The starting design is a three-helix minibinder modelled against an anti-sigma factor from Actinomycetes.

Target sequence: MDCQQFVELVTDYLEDRLDGPTRASFEQHVQACPGCDTYLDQIRESRRALGRVVLDTISPDARGQLLAAFRTWRSERSGGSGSG

Starting binder: GLEEIKKLMRDVLALAKMGQYLIEEKEEEEMEGLSEEEKEEIREFARVFPKIDDRILFRYFKENGKKPLSEEEIIKIFFEAALELLKLIFKIN

Co-folded model of the target and the binder:
Amino acid sequence: MDCQQFVELVTDYLEDRLDGPTRASFEQHVQACPGCDTYLDQIRESRRALGRVVLDTISPDARGQLLAAFRTWRSERSGGSGSG
Amino acid sequence: GLEEIKKLMRDVLALAKMGQYLIEEKEEEEMEGLSEEEKEEIREFARVFPKIDDRILFRYFKENGKKPLSEEEIIKIFFEAALELLKLIFKIN
């Protein structure tokens, strides 16, 4: 596992969504890479920082727009012809 | 124009924050009246946003000699991630 692969898995790791082999590889990388260990701690702290950012409440209309676009984007990725 | 994009970026962050609270099972009055299907969609939205944010954070972390980023830098990166997600879901070049 390289540092780029590590970064792509951080969120799934923190939410306990990695399977056993992938989790073990991730944890081995953290032990072998002090910079990535520090980065993992930084990610934990950044989520608290998001909670402290003062943001207006999203309106139902804006929420609906964003979720509709997001739903379409996910559908195109899920139904993509990449195996084609 | 620019003001509309900035508003959308703030809305993305607000939605991501709401989804993170739903994942952590924190109750907000604003979440009353949402169906379980709507809550799950918001959770999924919040799972994609942090993956984009994490990649951008890592790039900045490396560029700063692997020292922790300040809160101001992290907030800047939140807005960068919001813009990237907007480009993906609205197909803006």
């Amino acid at each position: 596992m390289d540092c780029q692969q590590f970064v792509e898995l951080v969120t799934d790791y923190l939410e306990d969504r990695l399977d056993g082999p992938t989790r073990a590889s991730f944890e081995q990388h953290v032990q072998a890479c002090p910079g990535c260990d520090t980065y993992l701690d930084q990610i934990r702290e950044s989520r608290r920082a998001l909670g402290r950012v003062v943001l207006d409440t999203i309106s139902p209309d804006a929420r609906g727009q964003l979720l509709a676009a997001f739903r379409t984007w996910r559908s195109e990725r899920s139904g993509g012809s990449g195996s084609g | 124009g620019l003001e509309e994009i900035k508003k959308l970026m703030r809305d993305v962050l607000a939605l991501a924050k709401m989804g993170q609270y739903l994942i952590e099972e924190k109750e907000e009055e604003e979440m009353e009246g949402l169906s379980e299907e709507e809550k799950e969609e918001i959770r999924e939205f919040a799972r994609v946003f942090p993956k984009i944010d994490d990649r951008i954070l890592f790039r900045y972390f490396k560029e700063n000699g692997k020292k922790p980023l300040s809160e101001e830098e992290i907030i800047k990166i939140f807005f960068e991630a919001a813009l990237e997600l907007l480009k993906l879901i609205f197909k803006i070049n």

Helix 1 lies along a target loop and the helix after it, helix 2 reaches from target F70 to target T11 and Y39, and helix 3 meets target A49 and W73. All structures and binding effects here come from computation; none has been measured. Residues belong to the binder unless marked as the target's, and each variant is compared with the parent sequence, the best design so far. Edits are carried forward only when they improve on it.

E41 touches target L67 and pairs with target R71, while E71 pairs with target R52. Is binding better after E41V/E71N, or not?

Prediction: Not. It's far worse. No reliable complex emerges, perhaps because these arginines lose their acidic partners.

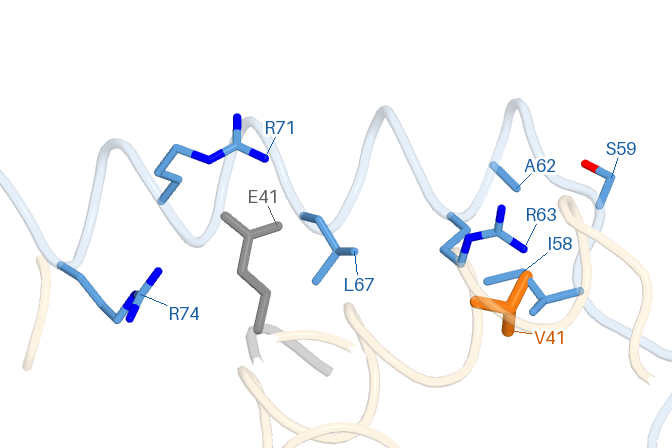
E41V overlaid on the parent's pose near target L67 and R71, with the old side chain gray, the new orange and target residues blue. Throughout, dashed lines are the polar contacts of just the one model drawn; the text follows the consensus of the predictions, so the two can differ.

L69, in a loop, hydrogen-bonds through its backbone to target Q42. How does L69H affect the thermodynamic favourability of binding?

Prediction: It drops steeply, and the binder's placement becomes uncertain. Histidine has the same backbone, so that bond alone cannot explain the loss.

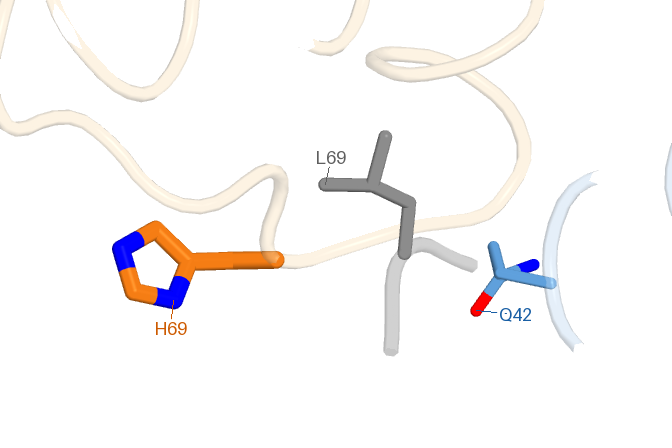
L69H overlaid on the parent's pose, beside target Q42.

In helix 2, I42 rests on target L67, and F61 on target T38 and Y39. Does I42W/F61V give better affinity than the parent sequence has?

Prediction: No, much poorer affinity, with no convincing arrangement. Tryptophan may crowd its site, or valine may leave a gap.

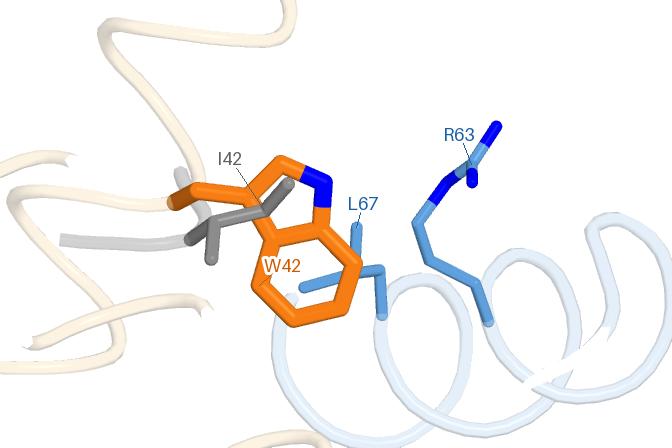
I42W overlaid on the parent's pose, near target R63 and L67.

K17 in helix 1 hydrogen-bonds to the backbone of target G51 and V53; D54 in helix 2 bonds to target T11, Y39 and R47. What would you expect K17L/D54I to do to binding strength?

Prediction: Probably weaken it greatly. No dependable structure results, plausibly because hydrocarbon side chains cannot form hydrogen bonds.

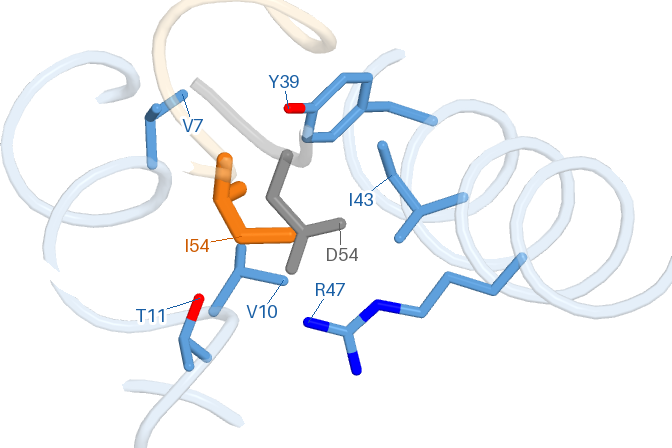
D54I among target T11, Y39, I43 and R47.

F58 in helix 2 lies against target V7 and Y39, and F90 in helix 3 against target L66 and A69. Should we expect F58W/F90L to leave binding intact, or change it?

Prediction: Change it, for the better. W58 keeps the old partners and reaches target C3, while L90 only grazes target A69. The larger ring may cover its patch more fully, though neither edit is tested alone. Both enter the parent sequence.

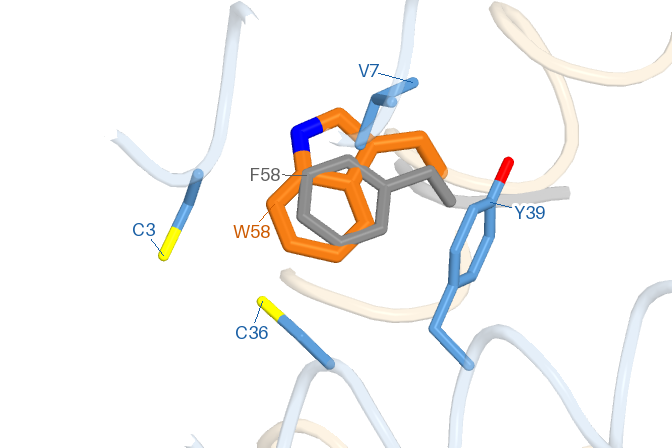
F58W beside target C3, V7, C36 and Y39.

In helix 1, A14 touches target L55, and K17 holds the target's backbone nearby. Is binding better after A14L/K17V, or not?

Prediction: Not. It's worse. L14 meets target D56 and I58, and V17 meets target L50, but this packing apparently cannot replace lysine's hydrogen bonds. Salt bridges to target D12 and E15 also disappear.

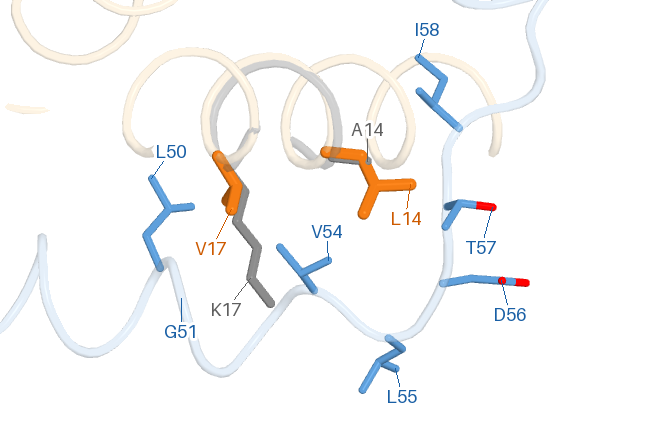
A14L/K17V near target L50, G51, D56 and I58.

L13 in helix 1 leans on target L55, and D54 hydrogen-bonds to target T11. How does L13R/D54E affect the favourability of binding?

Prediction: It falls sharply. E54 still bonds to target T11, but R13 sits near target R47 and the binder shifts. Repulsion between the arginines or the longer acid could be responsible.

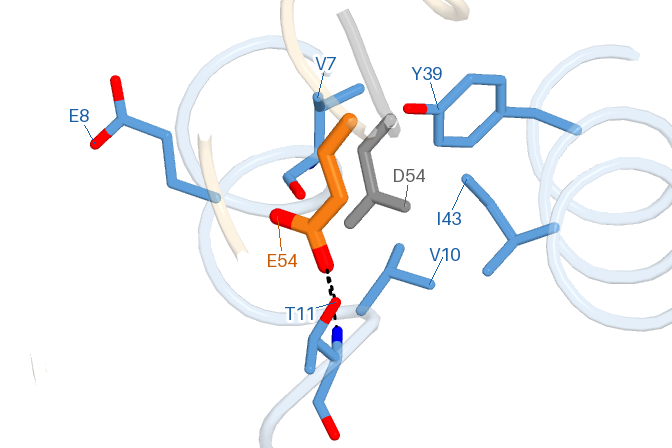
D54E near target T11, Y39 and I43.

D54 also touches target I43, and the loop residue P68 touches target T38. Does D54P/P68A improve affinity over the parent sequence?

Prediction: No, affinity is far poorer, and the binder cannot be placed reliably. Proline at position 54 removes the carboxylate and may kink the helix, while losing P68 may slacken the loop.

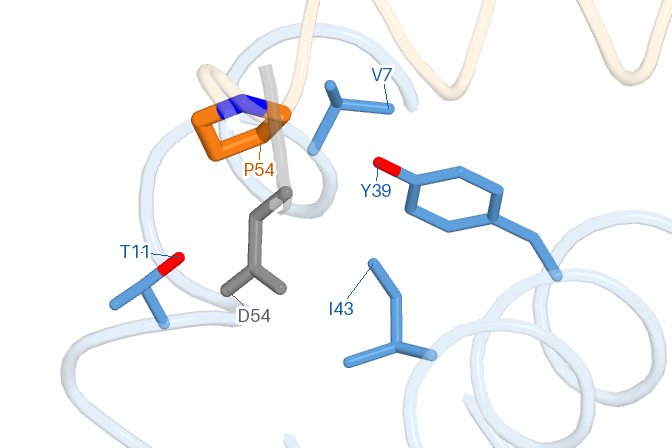
D54P near target V7, T11, Y39 and I43.

L69 adjoins target Q42, and I74 in helix 3 rests on target S46. What might L69T/I74N do to binding strength, if anything?

Prediction: Probably weaken it severely. No clear binding mode remains; these replacements may loosen the junction of loop and helix.

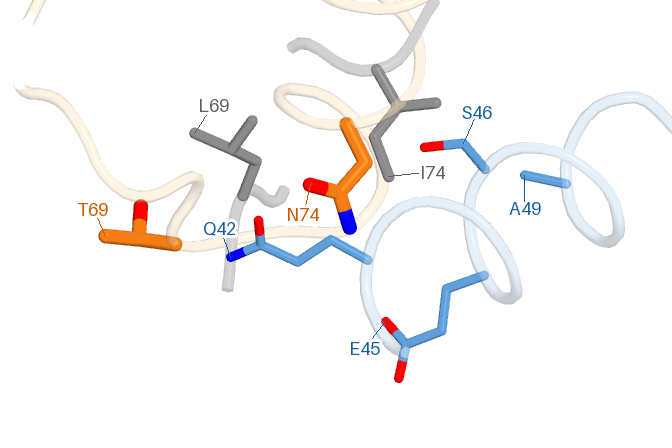
L69T/I74N near target Q42, E45, S46 and A49.

A14 sets its small methyl group against target L55. Will A14S leave binding intact, or change it?

Prediction: Change it, for the worse. S14 gains a hydrogen bond to the backbone of target D56 but gives up target L55. Leucine at this position also loses that contact, which suggests alanine fits the target loop particularly well.

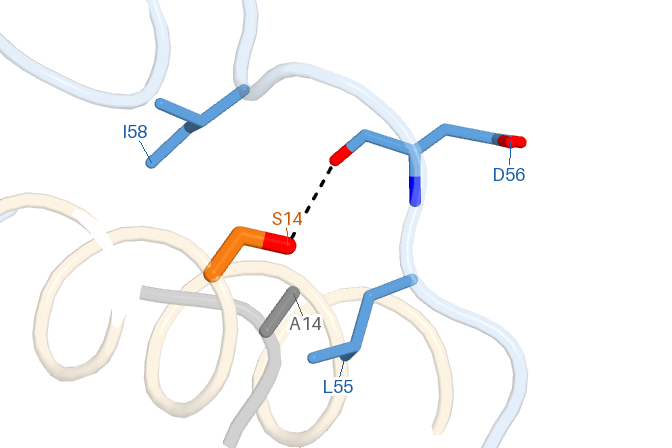
A14S beside target L55, D56 and I58.

Recall that E41 in helix 2 pairs with target R71, and L69 bonds to target Q42. Is binding better after E41D/L69Y, or not?

Prediction: Not. It's much worse, and the shape of the complex is uncertain. Aspartate keeps the charge but may fall short of the arginine, or tyrosine may fit the loop poorly.

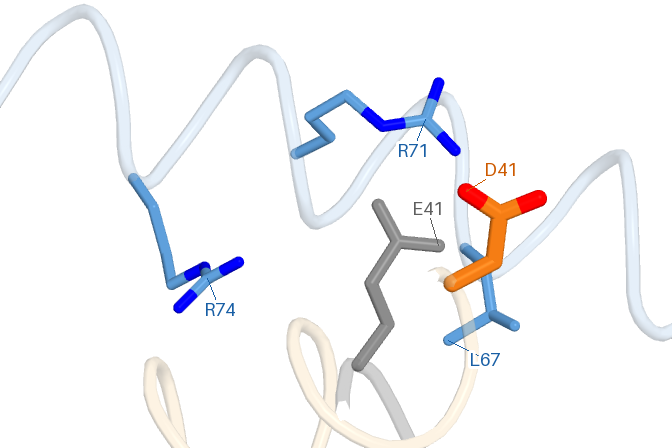
E41D overlaid on the parent's pose, near target L67, R71 and R74.

D11 in helix 1 lies against target I58. How is the favourability of binding affected by D11N?

Prediction: It is essentially unaffected. N11 touches the same isoleucine, so the contact seems to depend little on charge. The parent sequence keeps D11.

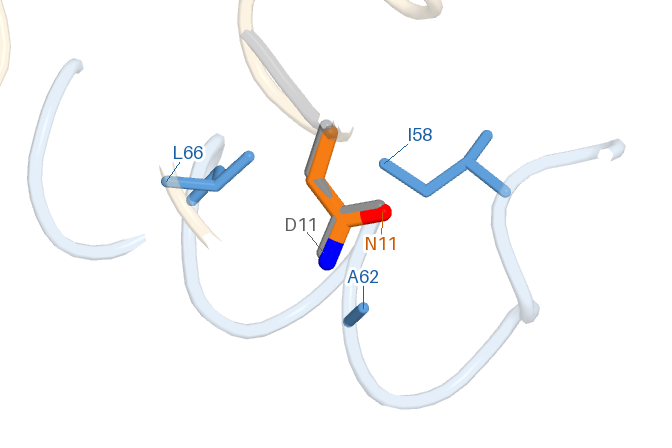
D11N near target I58, A62 and L66.

Near the end of helix 3, L88 meets target W73, and K91 just beyond forms a salt bridge with target E76. Does L88I/K91E give better affinity than the parent sequence has?

Prediction: No, poorer affinity. I88 still meets target W73, but E91 puts a negative charge beside target E76, and the distant bridge from R47 to target E15 is lost. The charge reversal is the likelier cause, though it is not tested alone.

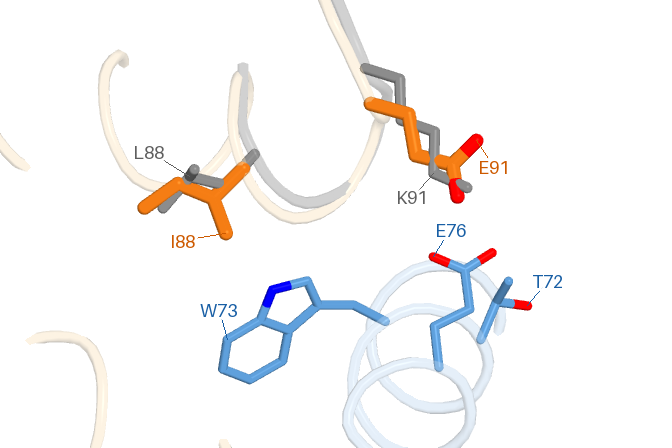
L88I/K91E beside target T72, W73 and E76.

K17 touches target G51 and donates hydrogen bonds to the backbone there and at target V53. What would you expect K17F to do to binding strength?

Prediction: Probably weaken it greatly. The ring settles against target R47, L50 and G51, the binder moves, and L13 and A14 lose target L55. Lysine's bonds appear to hold helix 1 in register in a way that nonpolar contact cannot.

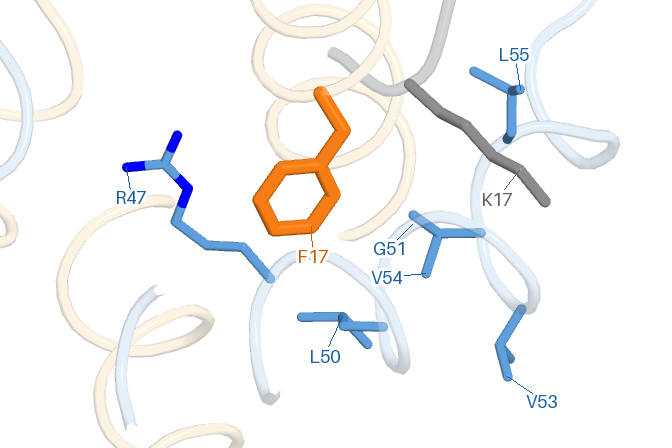
K17F among target R47, L50, G51 and V53.

The binder's R47, in helix 2, pairs with target E15 while lying close to the like-charged target R17, and K91 pairs with target E76. Should we expect R47Q/K91L to leave binding intact, or change it?

Prediction: Change it, much for the worse. Neither new residue keeps a consistent hold on the target, and K17 loses its bond to target V53. Any relief from repulsion, and a bridge gained between E44 and target R74, seem too little to offset the lost pairs.

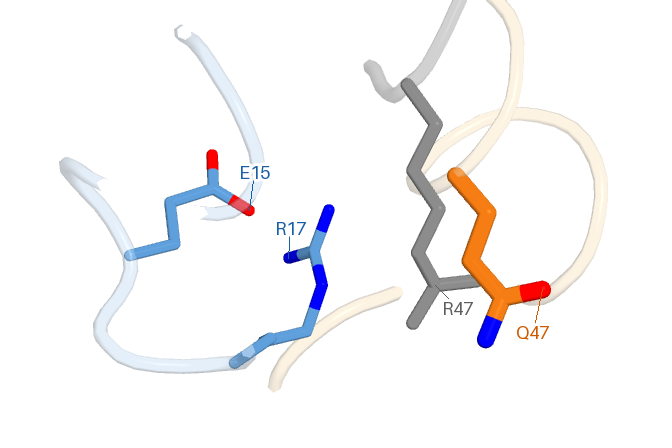
R47Q near target E15 and R17.

L69 makes its bond to target Q42 from the loop between helices 2 and 3. Is binding better after L69I, or not?

Prediction: Not. It's far worse. I69 has no lasting contact with the target, while A14 loses target L55 and I75 loses target V53. Isoleucine has leucine's size but branches nearer the backbone, so leucine's exact shape may be what positions this loop.

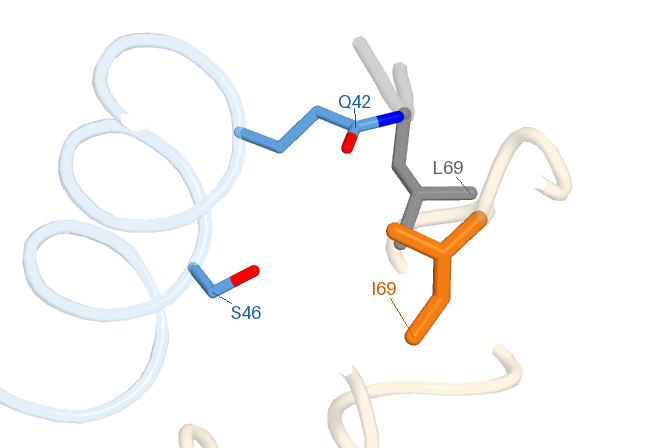
L69I near target Q42 and S46.

Back in helix 1, A14 rests on target L55 and K17 bonds to target G51 and V53. How does A14L/K17G affect the thermodynamic favourability of binding?

Prediction: It goes down. L14 again meets target D56 and I58, and G17 merely brushes target L50 and V54. A new salt bridge from R10 to target D56 apparently cannot make up for the missing lysine and the lost packing on target L55.

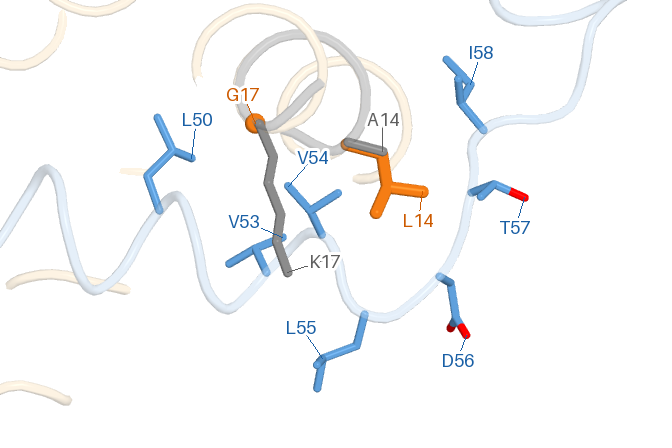
A14L/K17G near target L50, V54, D56 and I58.

In helix 3, I75 touches target V53, and F78 spans target S46, A49, L50 and V53. Does I75V/F78L give better affinity than the parent sequence has?

Prediction: Yes, better affinity. L78 keeps target A49 and L50, while V75 only skims target A49 and V53. Elsewhere, F79 takes up target V53, L13 reaches target L50, and E38 pairs with target R63. Smaller side chains may let the neighbours settle closer, though the edits cannot be credited separately. Both join the parent sequence.

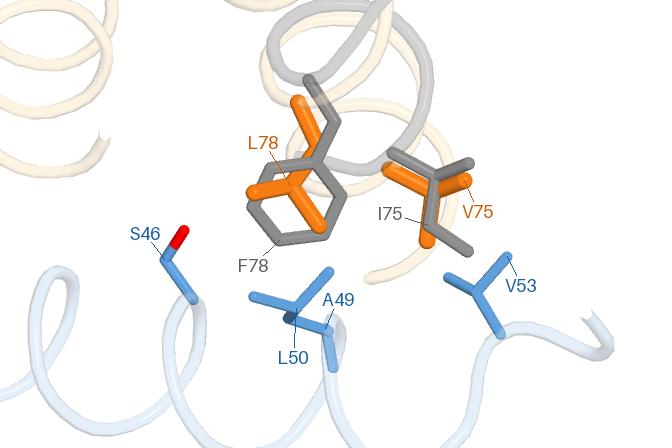
I75V/F78L beside target S46, A49, L50 and V53.

P50, within helix 2, makes light contact with target T11 and R47. What would you expect P50H to do to binding strength, if anything?

Prediction: Probably strengthen it greatly. H50 lies against both of those residues. Q20 also gains target R47, F49 gains target L50 as L13 releases it, and D54 reaches target V10. Histidine may fill an empty space, and removing proline may let the helix take a more suitable shape. The edit is kept.

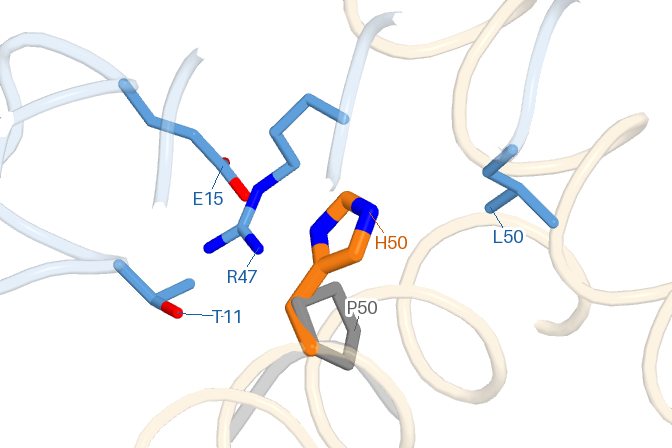
P50H near target T11, E15, R47 and L50.

The best design overall carries F58W/F90L, I75V/F78L and P50H. It is predicted to bind far better than the starting design, and its interface is modelled with confidence.

Final binder: GLEEIKKLMRDVLALAKMGQYLIEEKEEEEMEGLSEEEKEEIREFARVFHKIDDRILWRYFKENGKKPLSEEEIVKILFEAALELLKLILKIN

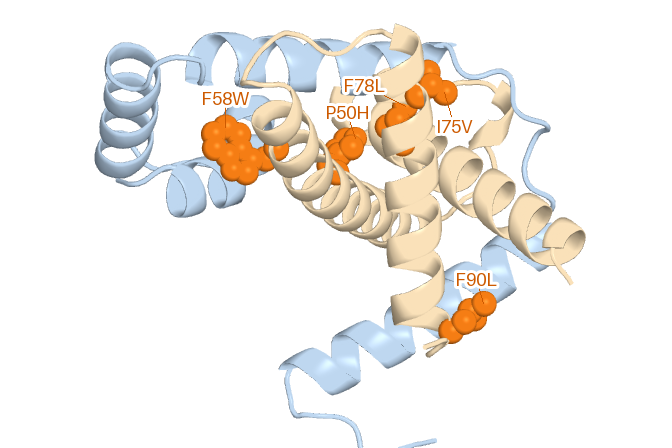
The whole final complex, with the target pale blue, the binder pale orange and side chains that differ from the start as orange spheres.

So what does this target want from a binder? The predictions favour precisely placed polar groups: lysine at 17 for the backbone of target G51 and V53, and aspartate at 54 for target T11 and R47. They also favour complementary charges, with E41, R47, E71 and K91 facing target R71, E15, R52 and E76 respectively, although these residues, like D54, are only edited alongside another.

For packing, they favour histidine at 50 against target T11 and R47, and a small alanine at 14 against target L55. The evidence from paired edits points to aromatic rings at 58 and 61 around target Y39, and modest aliphatic side chains at 75 and 78 near target A49. The loop seems to need leucine itself at 69, whereas position 11 accepts either aspartate or asparagine. The predictions argue against proline at 50 or 54, against adding like charges beside target R47 or E76, and against trading hydrogen bonds and salt bridges for nonpolar contact.